The target is a bacterial AAA family ATPase: MQADQQNILQIAEEVRSAQQKFNLLRSEISKVIVGQQDIIQHALIALLCGGHILLEGMPGVAKTTLIKTISQALGLHFSRIQFTPDLLPADVVGTVIYNPKTQEFDTKKGPIFANFILADEINRSPAKVQSALLEAMQEKQVTIGSATYKIDQPFLVFATQNPIENEGTYQLPEAQLDRFMCKILVGYLTPEQEAQLTQTLTAAPDDVKNTLQIIISS

The starting binder is a nanobody: EVQLVESGGGLVQPGRSLTLSCAASGFTISDRSMGWYRQAPGKQRELVAAIDDGDTRYADSVKGRFTISRDNAKNSIYLQMNSLRPEDTALYYCALLRYFNTDSFDSEARYWGQGTQVTVSS

Predicted starting complex, target first:
Amino acid sequence: MQADQQNILQIAEEVRSAQQKFNLLRSEISKVIVGQQDIIQHALIALLCGGHILLEGMPGVAKTTLIKTISQALGLHFSRIQFTPDLLPADVVGTVIYNPKTQEFDTKKGPIFANFILADEINRSPAKVQSALLEAMQEKQVTIGSATYKIDQPFLVFATQNPIENEGTYQLPEAQLDRFMCKILVGYLTPEQEAQLTQTLTAAPDDVKNTLQIIISS
Amino acid sequence: EVQLVESGGGLVQPGRSLTLSCAASGFTISDRSMGWYRQAPGKQRELVAAIDDGDTRYADSVKGRFTISRDNAKNSIYLQMNSLRPEDTALYYCALLRYFNTDSFDSEARYWGQGTQVTVSS
């Protein structure tokens, strides 16, 4: 009875502390990114939960700028991968290449080895390429040749789909959509909002970087 | 049909400047990752500059001397090359990139142009 009350009080304090850190991080990011608080909050939740996000909406330029700005505000590494019908799994995850100078095989890690990944128009690539992305998302690691490489944390994929269901698209099965924690509809930015995002593309403030590191290491 | 047409190459003296241009057709560059590669005689083709949404990256060998830019209205990218050196002599290619990274300088080209020759010699 007394031990249960002490455990409840300790858990409540830990929840309160985590909530304060999360709110502080959100507040600091909001100083450099004006607007779009919904996607900022979902990105932070996904980072904490190890989840991934499916983005739907209008043009990719606005989506790319927003996701890149969030990554920069957090001091995280960003990679954008354009999915196309001729893309190979190795173009996403990496490959082994022969080095004629050393006569040895070297590993070339693909663009999936980043913190934030914008996987643009994933339904334009064949199932084998989609599967390579989805397996990396689930396992947080990639096998290249005979070696397995872990993807550095935090690891968050933002995927987009082409809404046109005509020729040249490869629809993802609904079961594979379960790999994404949520689906977010991104509307058009006003010219003013787009200009404000451009202004915040300089560098992450030290306070944001420090706060993020504290949260991630806990 | 996707086309990338480079221009602006030529023979220049060391220490001088040159601006390369690349006109793209068959796609809109504004939401794409673009770059410049070069291939010196007897060497492998290497990425020298990349741009995505105004975010730019450079090879260490050209950092501070070269500047990549884009003009979305003209659907074109440019490479301003300052303080040219003999080792910058190469065939320069405009490329549509498959990916863009902020922490490592590497990518793969989906499409190439024909290239424009830059020769830096006395």

The site centers on a target strand running from F78 to Q82. Around it lie the target's helical residues T64, T65 and K68, loop residues H77, T84, D86, L87, P111 and F113, and strand residue K108. Numbering runs sequentially along each chain, without an antibody scheme. Every structure and binding outcome here is computed, not measured in a laboratory.

We begin in the binder's CDR3, where D103 rests against target H77 and F105 has no steady contact. What do D103P and F105L do together? They bring a large predicted loss, and the starting design stays. The variant cannot be placed reliably on the target, so there are no contacts to explain why.

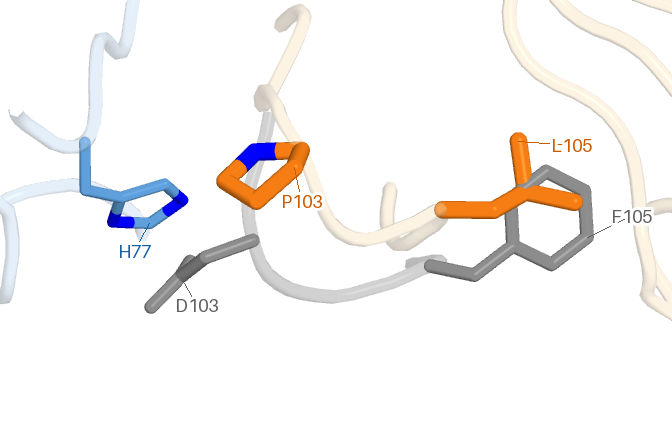
D103P and F105L near target H77, with old side chains in gray, new ones in orange and target residues in blue. The close-ups each come from a single predicted structure, whose polar contacts are dashed; a bond that most other predictions lack is treated as absent in the text.

What about D103T at that same contact with target H77, joined by S33W in CDR1, where serine only grazes target R80? The predicted loss is large, with no dependable binding position. Tryptophan may be too bulky here, though either substitution could be responsible.

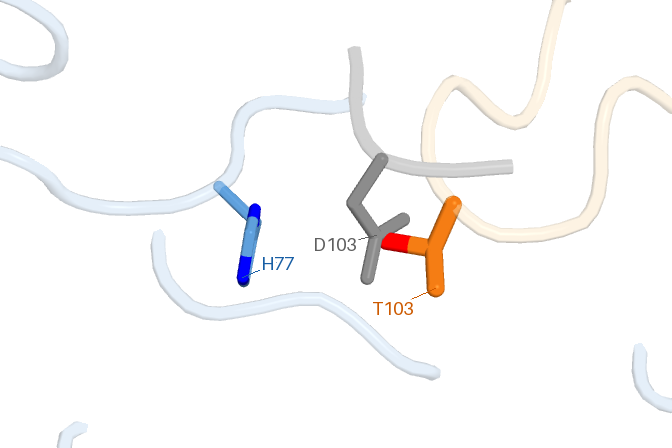
D103T beside target H77, with the variant laid onto the earlier design's pose.

Binder R98, in CDR3, pairs its backbone with that of target Q82, hydrogen-bonds to T84, forms a salt bridge with D86 and leans on L87. How does R98F fare alongside S33R, near target R80? This step gives a large predicted loss and an uncertain complex. Plausibly, phenylalanine gives up the salt bridge while the new arginine repels target R80.

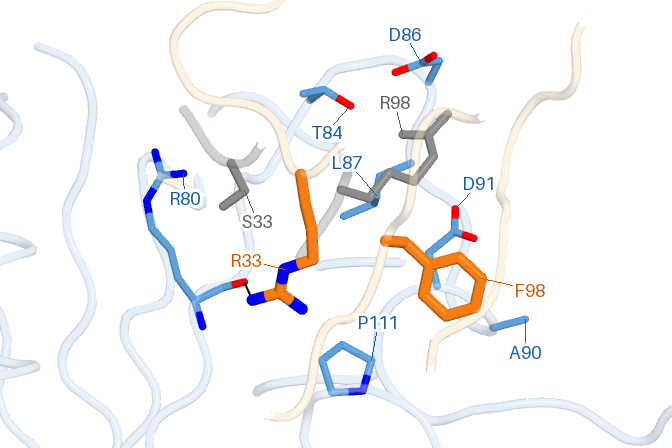
R98F and S33R, with target residues including R80, T84, D86 and L87.

In CDR1, D31 makes a backbone hydrogen bond to target R80. What if D31W is combined with D103L, at the contact with target H77? A large loss is predicted, and no clear arrangement emerges. Exchanging two acids for hydrophobic residues may suit this polar surface poorly.

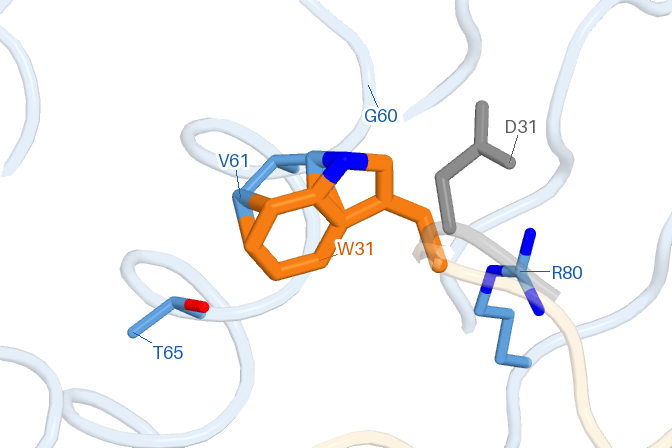
D31W with target G60, V61, T65 and R80.

Back in CDR3, Y99 lies against target I81 and P111, and E108 forms a salt bridge with target K108. What follows from Y99F and E108S? The answer is a predicted loss. Phenylalanine keeps both packing partners, but serine has no steady contact, and a new salt bridge from binder D55 to target K68 does not make up the difference. The missing charge pair is the likelier cause, although the tyrosine hydroxyl disappears too.

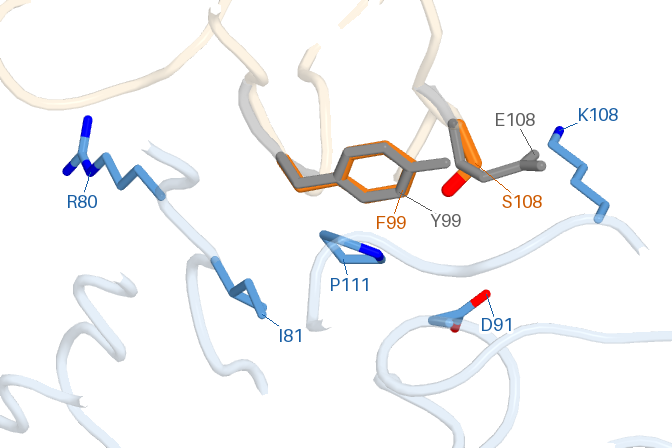
Y99F and E108S, with target residues including I81, K108 and P111.

T102 in CDR3 holds target F78 through backbone pairing, a further hydrogen bond and packing, while binder D106 just brushes target K108. Where do T102A and D106I lead? They lead to a large predicted loss, with the nanobody's placement unresolved. Alanine could still pair its backbone, so the cost may lie in losing threonine's side chain or the acid near the target's lysine.

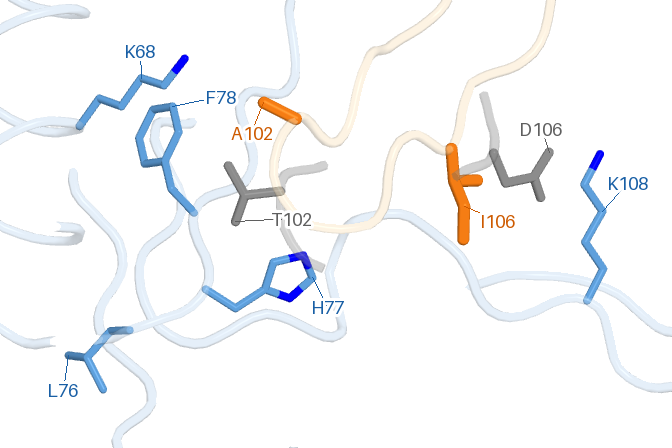
T102A and D106I, with target residues including H77, F78 and K108.

S30 in CDR1 scarcely reaches target V61, and D55 in CDR2 sits against target K68. What should we expect of S30P with D55S? The step ends in a large predicted loss, without a trustworthy complex. Proline might distort CDR1, and serine removes a negative charge beside a lysine.

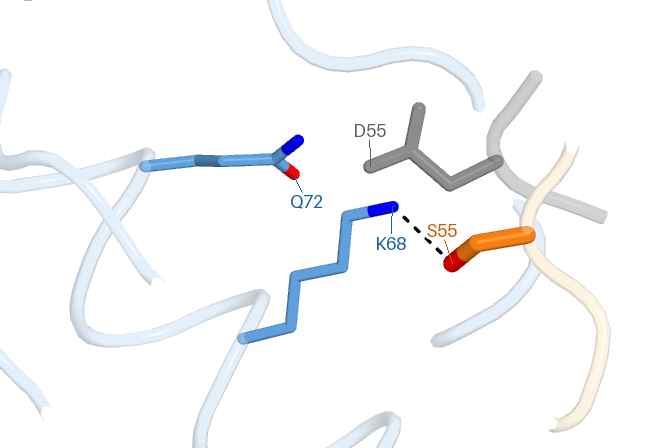
D55S with target K68 and Q72.

N101 in CDR3 hydrogen-bonds to target S79. What happens when N101R accompanies D103P, at the contact with target H77? The result is a predicted gain, and both substitutions are carried forward in the best design so far. R101 keeps the bond to target S79, packs against it and reaches the backbone of F113, while P103 still rests on target H77. Binder D55 gains a salt bridge with target K68, though T102 loses its packing and extra hydrogen bond at target F78. Arginine's longer reach is an attractive explanation, but proline may also help by stiffening the loop. Evidently the earlier loss with F105L does not rule out proline here.

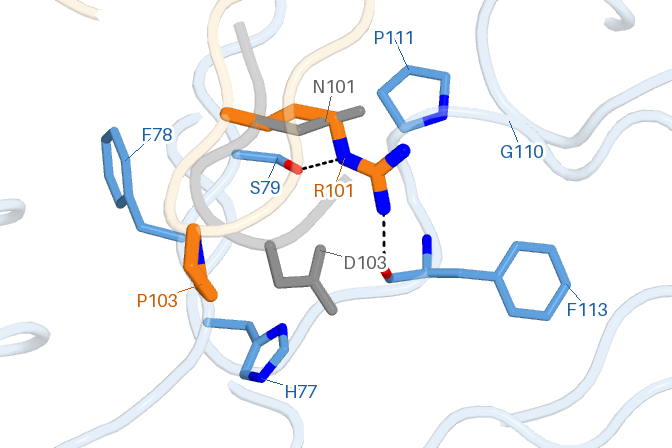
N101R and D103P, with target residues including H77, S79 and F113.

Binder D31 now makes backbone hydrogen bonds to target R80 and Q82, and D55 has its salt bridge with target K68. What comes of neutralizing both, with D31Q and D55Q? The predicted loss is large. Q31 keeps only the bond to target R80, and Q55 hydrogen-bonds to and packs against target K68. Binder D52 loses its hold on that lysine, and R98 loses its backbone pairing with target Q82 while gaining a salt bridge to D91. Leaving target K68 without its acidic partners is a likely part of the cost.

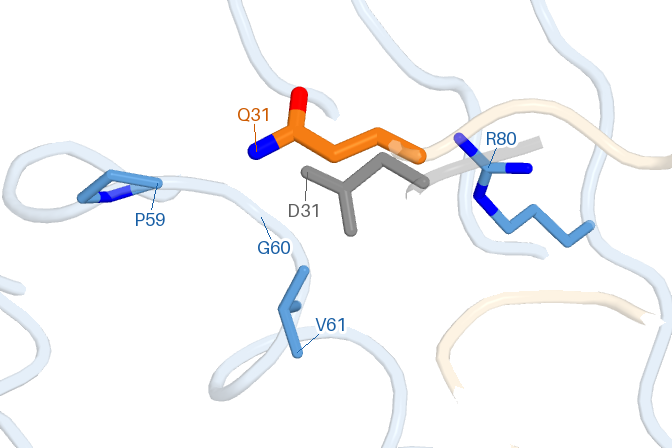
D31Q with target P59, G60, V61 and R80.

D52 in CDR2 forms salt bridges with target K68 and R80, with a backbone hydrogen bond to the first and packing against the second. L97 in CDR3 lightly touches target Q82. How do D52E and L97Q turn out? They produce a large predicted loss and no reliable placement. Glutamate keeps the charge, so its extra length may matter, or leucine may be needed to support CDR3.

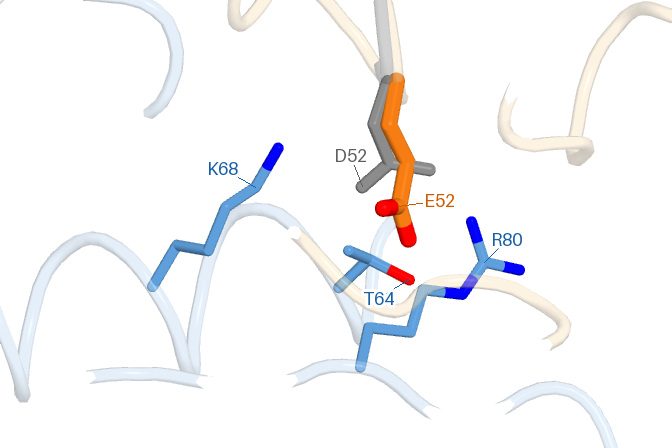
D52E with target T64, K68 and R80, overlaid on the earlier design's pose.

Two CDR3 arginines form salt bridges with target D86: R98, which also meets target Q82 and L87, and R110, which rests on target T84. What is the effect of R98F with R110E? A large loss is predicted, and the complex is left undefined. Removing both positive charges and adding an acid probably turns attraction to target D86 into repulsion.

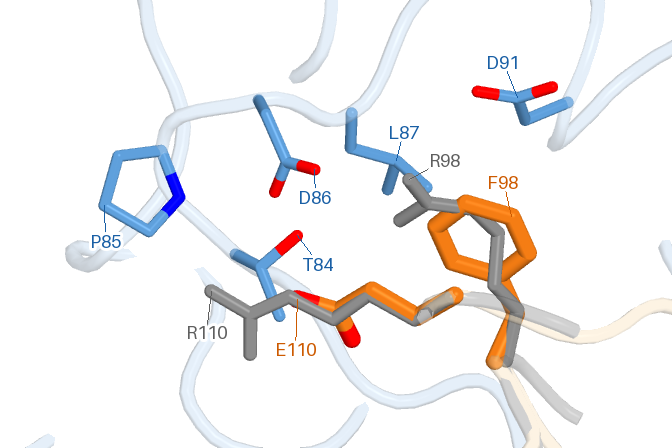
R98F and R110E near target T84, D86 and L87, overlaid on the earlier design's pose.

F100 in CDR3 lies against target K68 and pairs its backbone with R80, while binder S33 skims target R80 and Q82. What do S33D and F100V bring? They bring a large predicted loss, with no convincing fit. Valine may be too short to replace the ring, or aspartate may lack room despite the target arginine nearby.

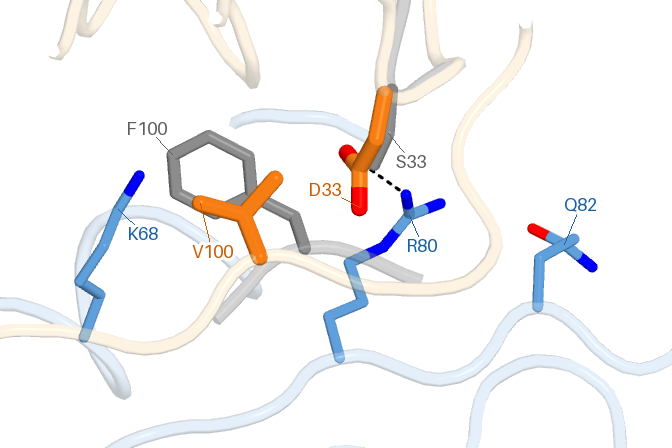
F100V and S33D with target K68, R80 and Q82.

Binder R101 engages target S79 and F113, and binder R110 engages target T84 and D86. How does the design respond to R101S and R110Y? It shows a large predicted loss. Serine keeps only a hydrogen bond to target S79, and tyrosine hardly reaches target T84. Both positions shed contacts, which apparently outweighs a new salt bridge between binder R98 and target D91.

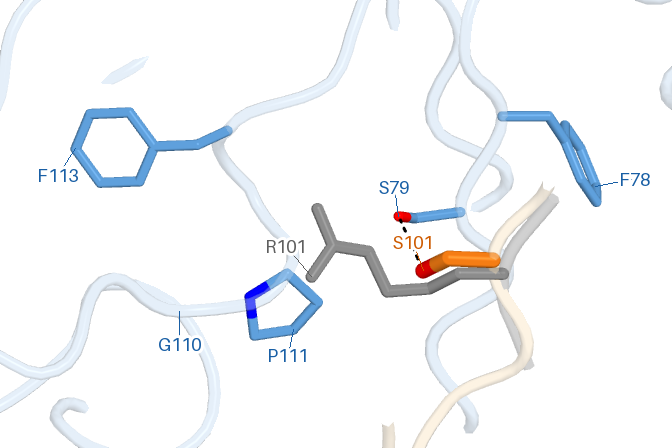
R101S, with target residues including S79, P111 and F113.

Suppose instead that R110Q alters the contact with target T84 and D86, while I29F changes a CDR1 residue with no steady target contact. Which way does this step go? It gives a predicted gain, and both substitutions join the best design so far. Q110 hydrogen-bonds to target D86 in place of the salt bridge, and F29 still has no steady partner. Binder R32 gains packing against target Q82, while D53 loses a hydrogen bond to the backbone of target T65. These contacts do not readily explain the gain, though phenylalanine might settle CDR1 from within.

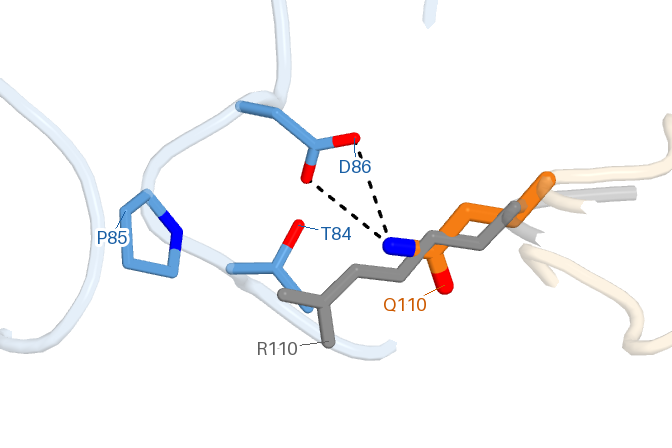
R110Q with target T84, P85 and D86.

Binder R101 now touches target P111 as well as S79 and F113, and Q110 bonds to target D86. What do R101S and Q110Y do in this setting? The outcome is a large predicted loss. Serine bonds to and packs against target S79 alone, and tyrosine rests on target T84 without the bond to D86. Binder R98 gains a hydrogen bond to target T84, but R32 comes near the like charge of target R124. Shorter reach at one position and a lost polar contact at the other probably share the cost.

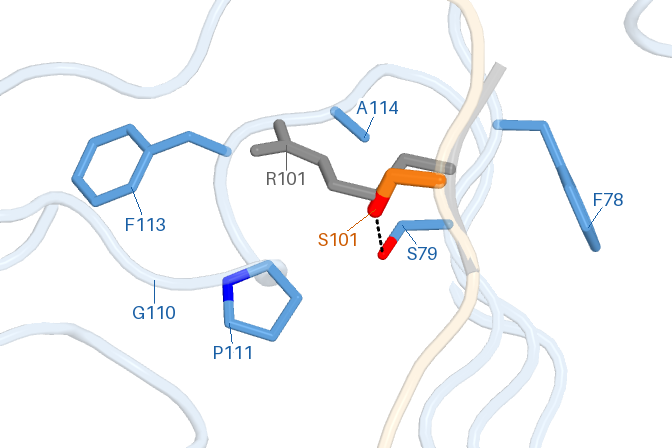
R101S, with target residues including S79, P111, F113 and A114.

Binder E108 pairs with target K108 but also sits near the negative D91, while binder S30 makes only glancing contact with target V61. What is the balance for S30I with E108S? It is a large predicted loss, with no dependable structure for the complex. The salt bridge may be worth more than relief from the repulsion, although isoleucine could also contribute.

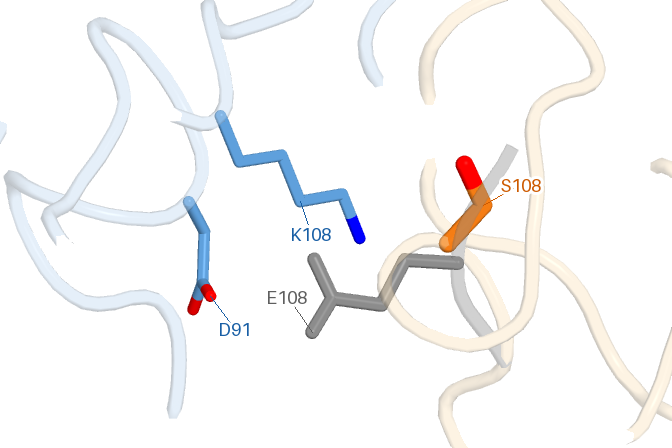
E108S with target D91 and K108, laid onto the earlier design's pose.

And what if E108S, at that same salt bridge, comes with R98Y, where arginine holds target Q82, D86 and L87? The predicted loss is large, and the binding position is uncertain. Neither new side chain is charged, so losing the salt bridges to target D86 and K108 is a reasonable explanation.

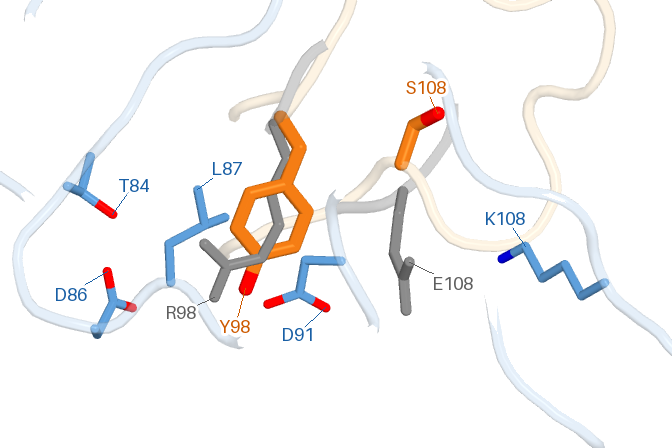
R98Y and E108S near target D86, L87 and K108, laid onto the earlier design's pose.

The best design overall carries I29F, N101R, D103P and R110Q, with a large predicted gain over the start and a confidently modelled interface: EVQLVESGGGLVQPGRSLTLSCAASGFTFSDRSMGWYRQAPGKQRELVAAIDDGDTRYADSVKGRFTISRDNAKNSIYLQMNSLRPEDTALYYCALLRYFRTPSFDSEAQYWGQGTQVTVSS

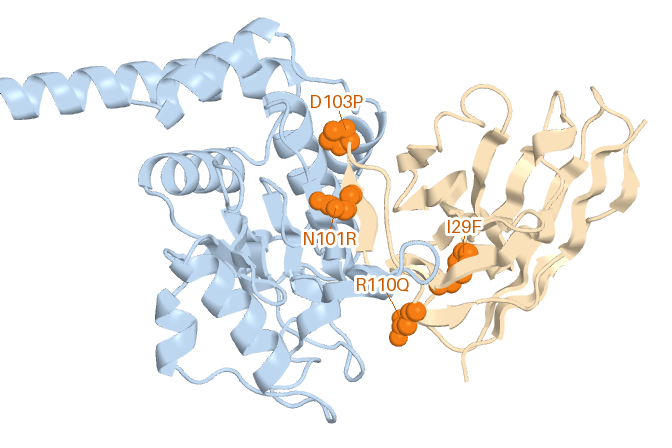
The final complex, with the target in pale blue, the binder in pale orange and side chains that differ from the start as orange spheres.

What, then, does this target want? The predictions favor a CDR3 that runs along its strand, with binder R98, F100 and T102 pairing their backbones with target Q82, R80 and F78. Around that core, they favor an aromatic ring at binder position 99 against target I81 and P111, and a long hydrogen-bond donor at 101 reaching target S79 and F113, accompanied by proline at 103 against target H77.

They also favor matched charges: binder D52 for target K68 and R80, binder R98 for target D86, and binder E108 for target K108. At binder position 110, a neutral glutamine bonded to target D86 serves well, at least alongside F29.

The predictions disfavor designs that remove the binder's acids at 55 or 108, lengthen D52, shorten residues 100 to 102, put aromatic rings at 98 or 110, or add bulk or charge at 33. Because every step changes two residues, each of these preferences is an inference from paired substitutions.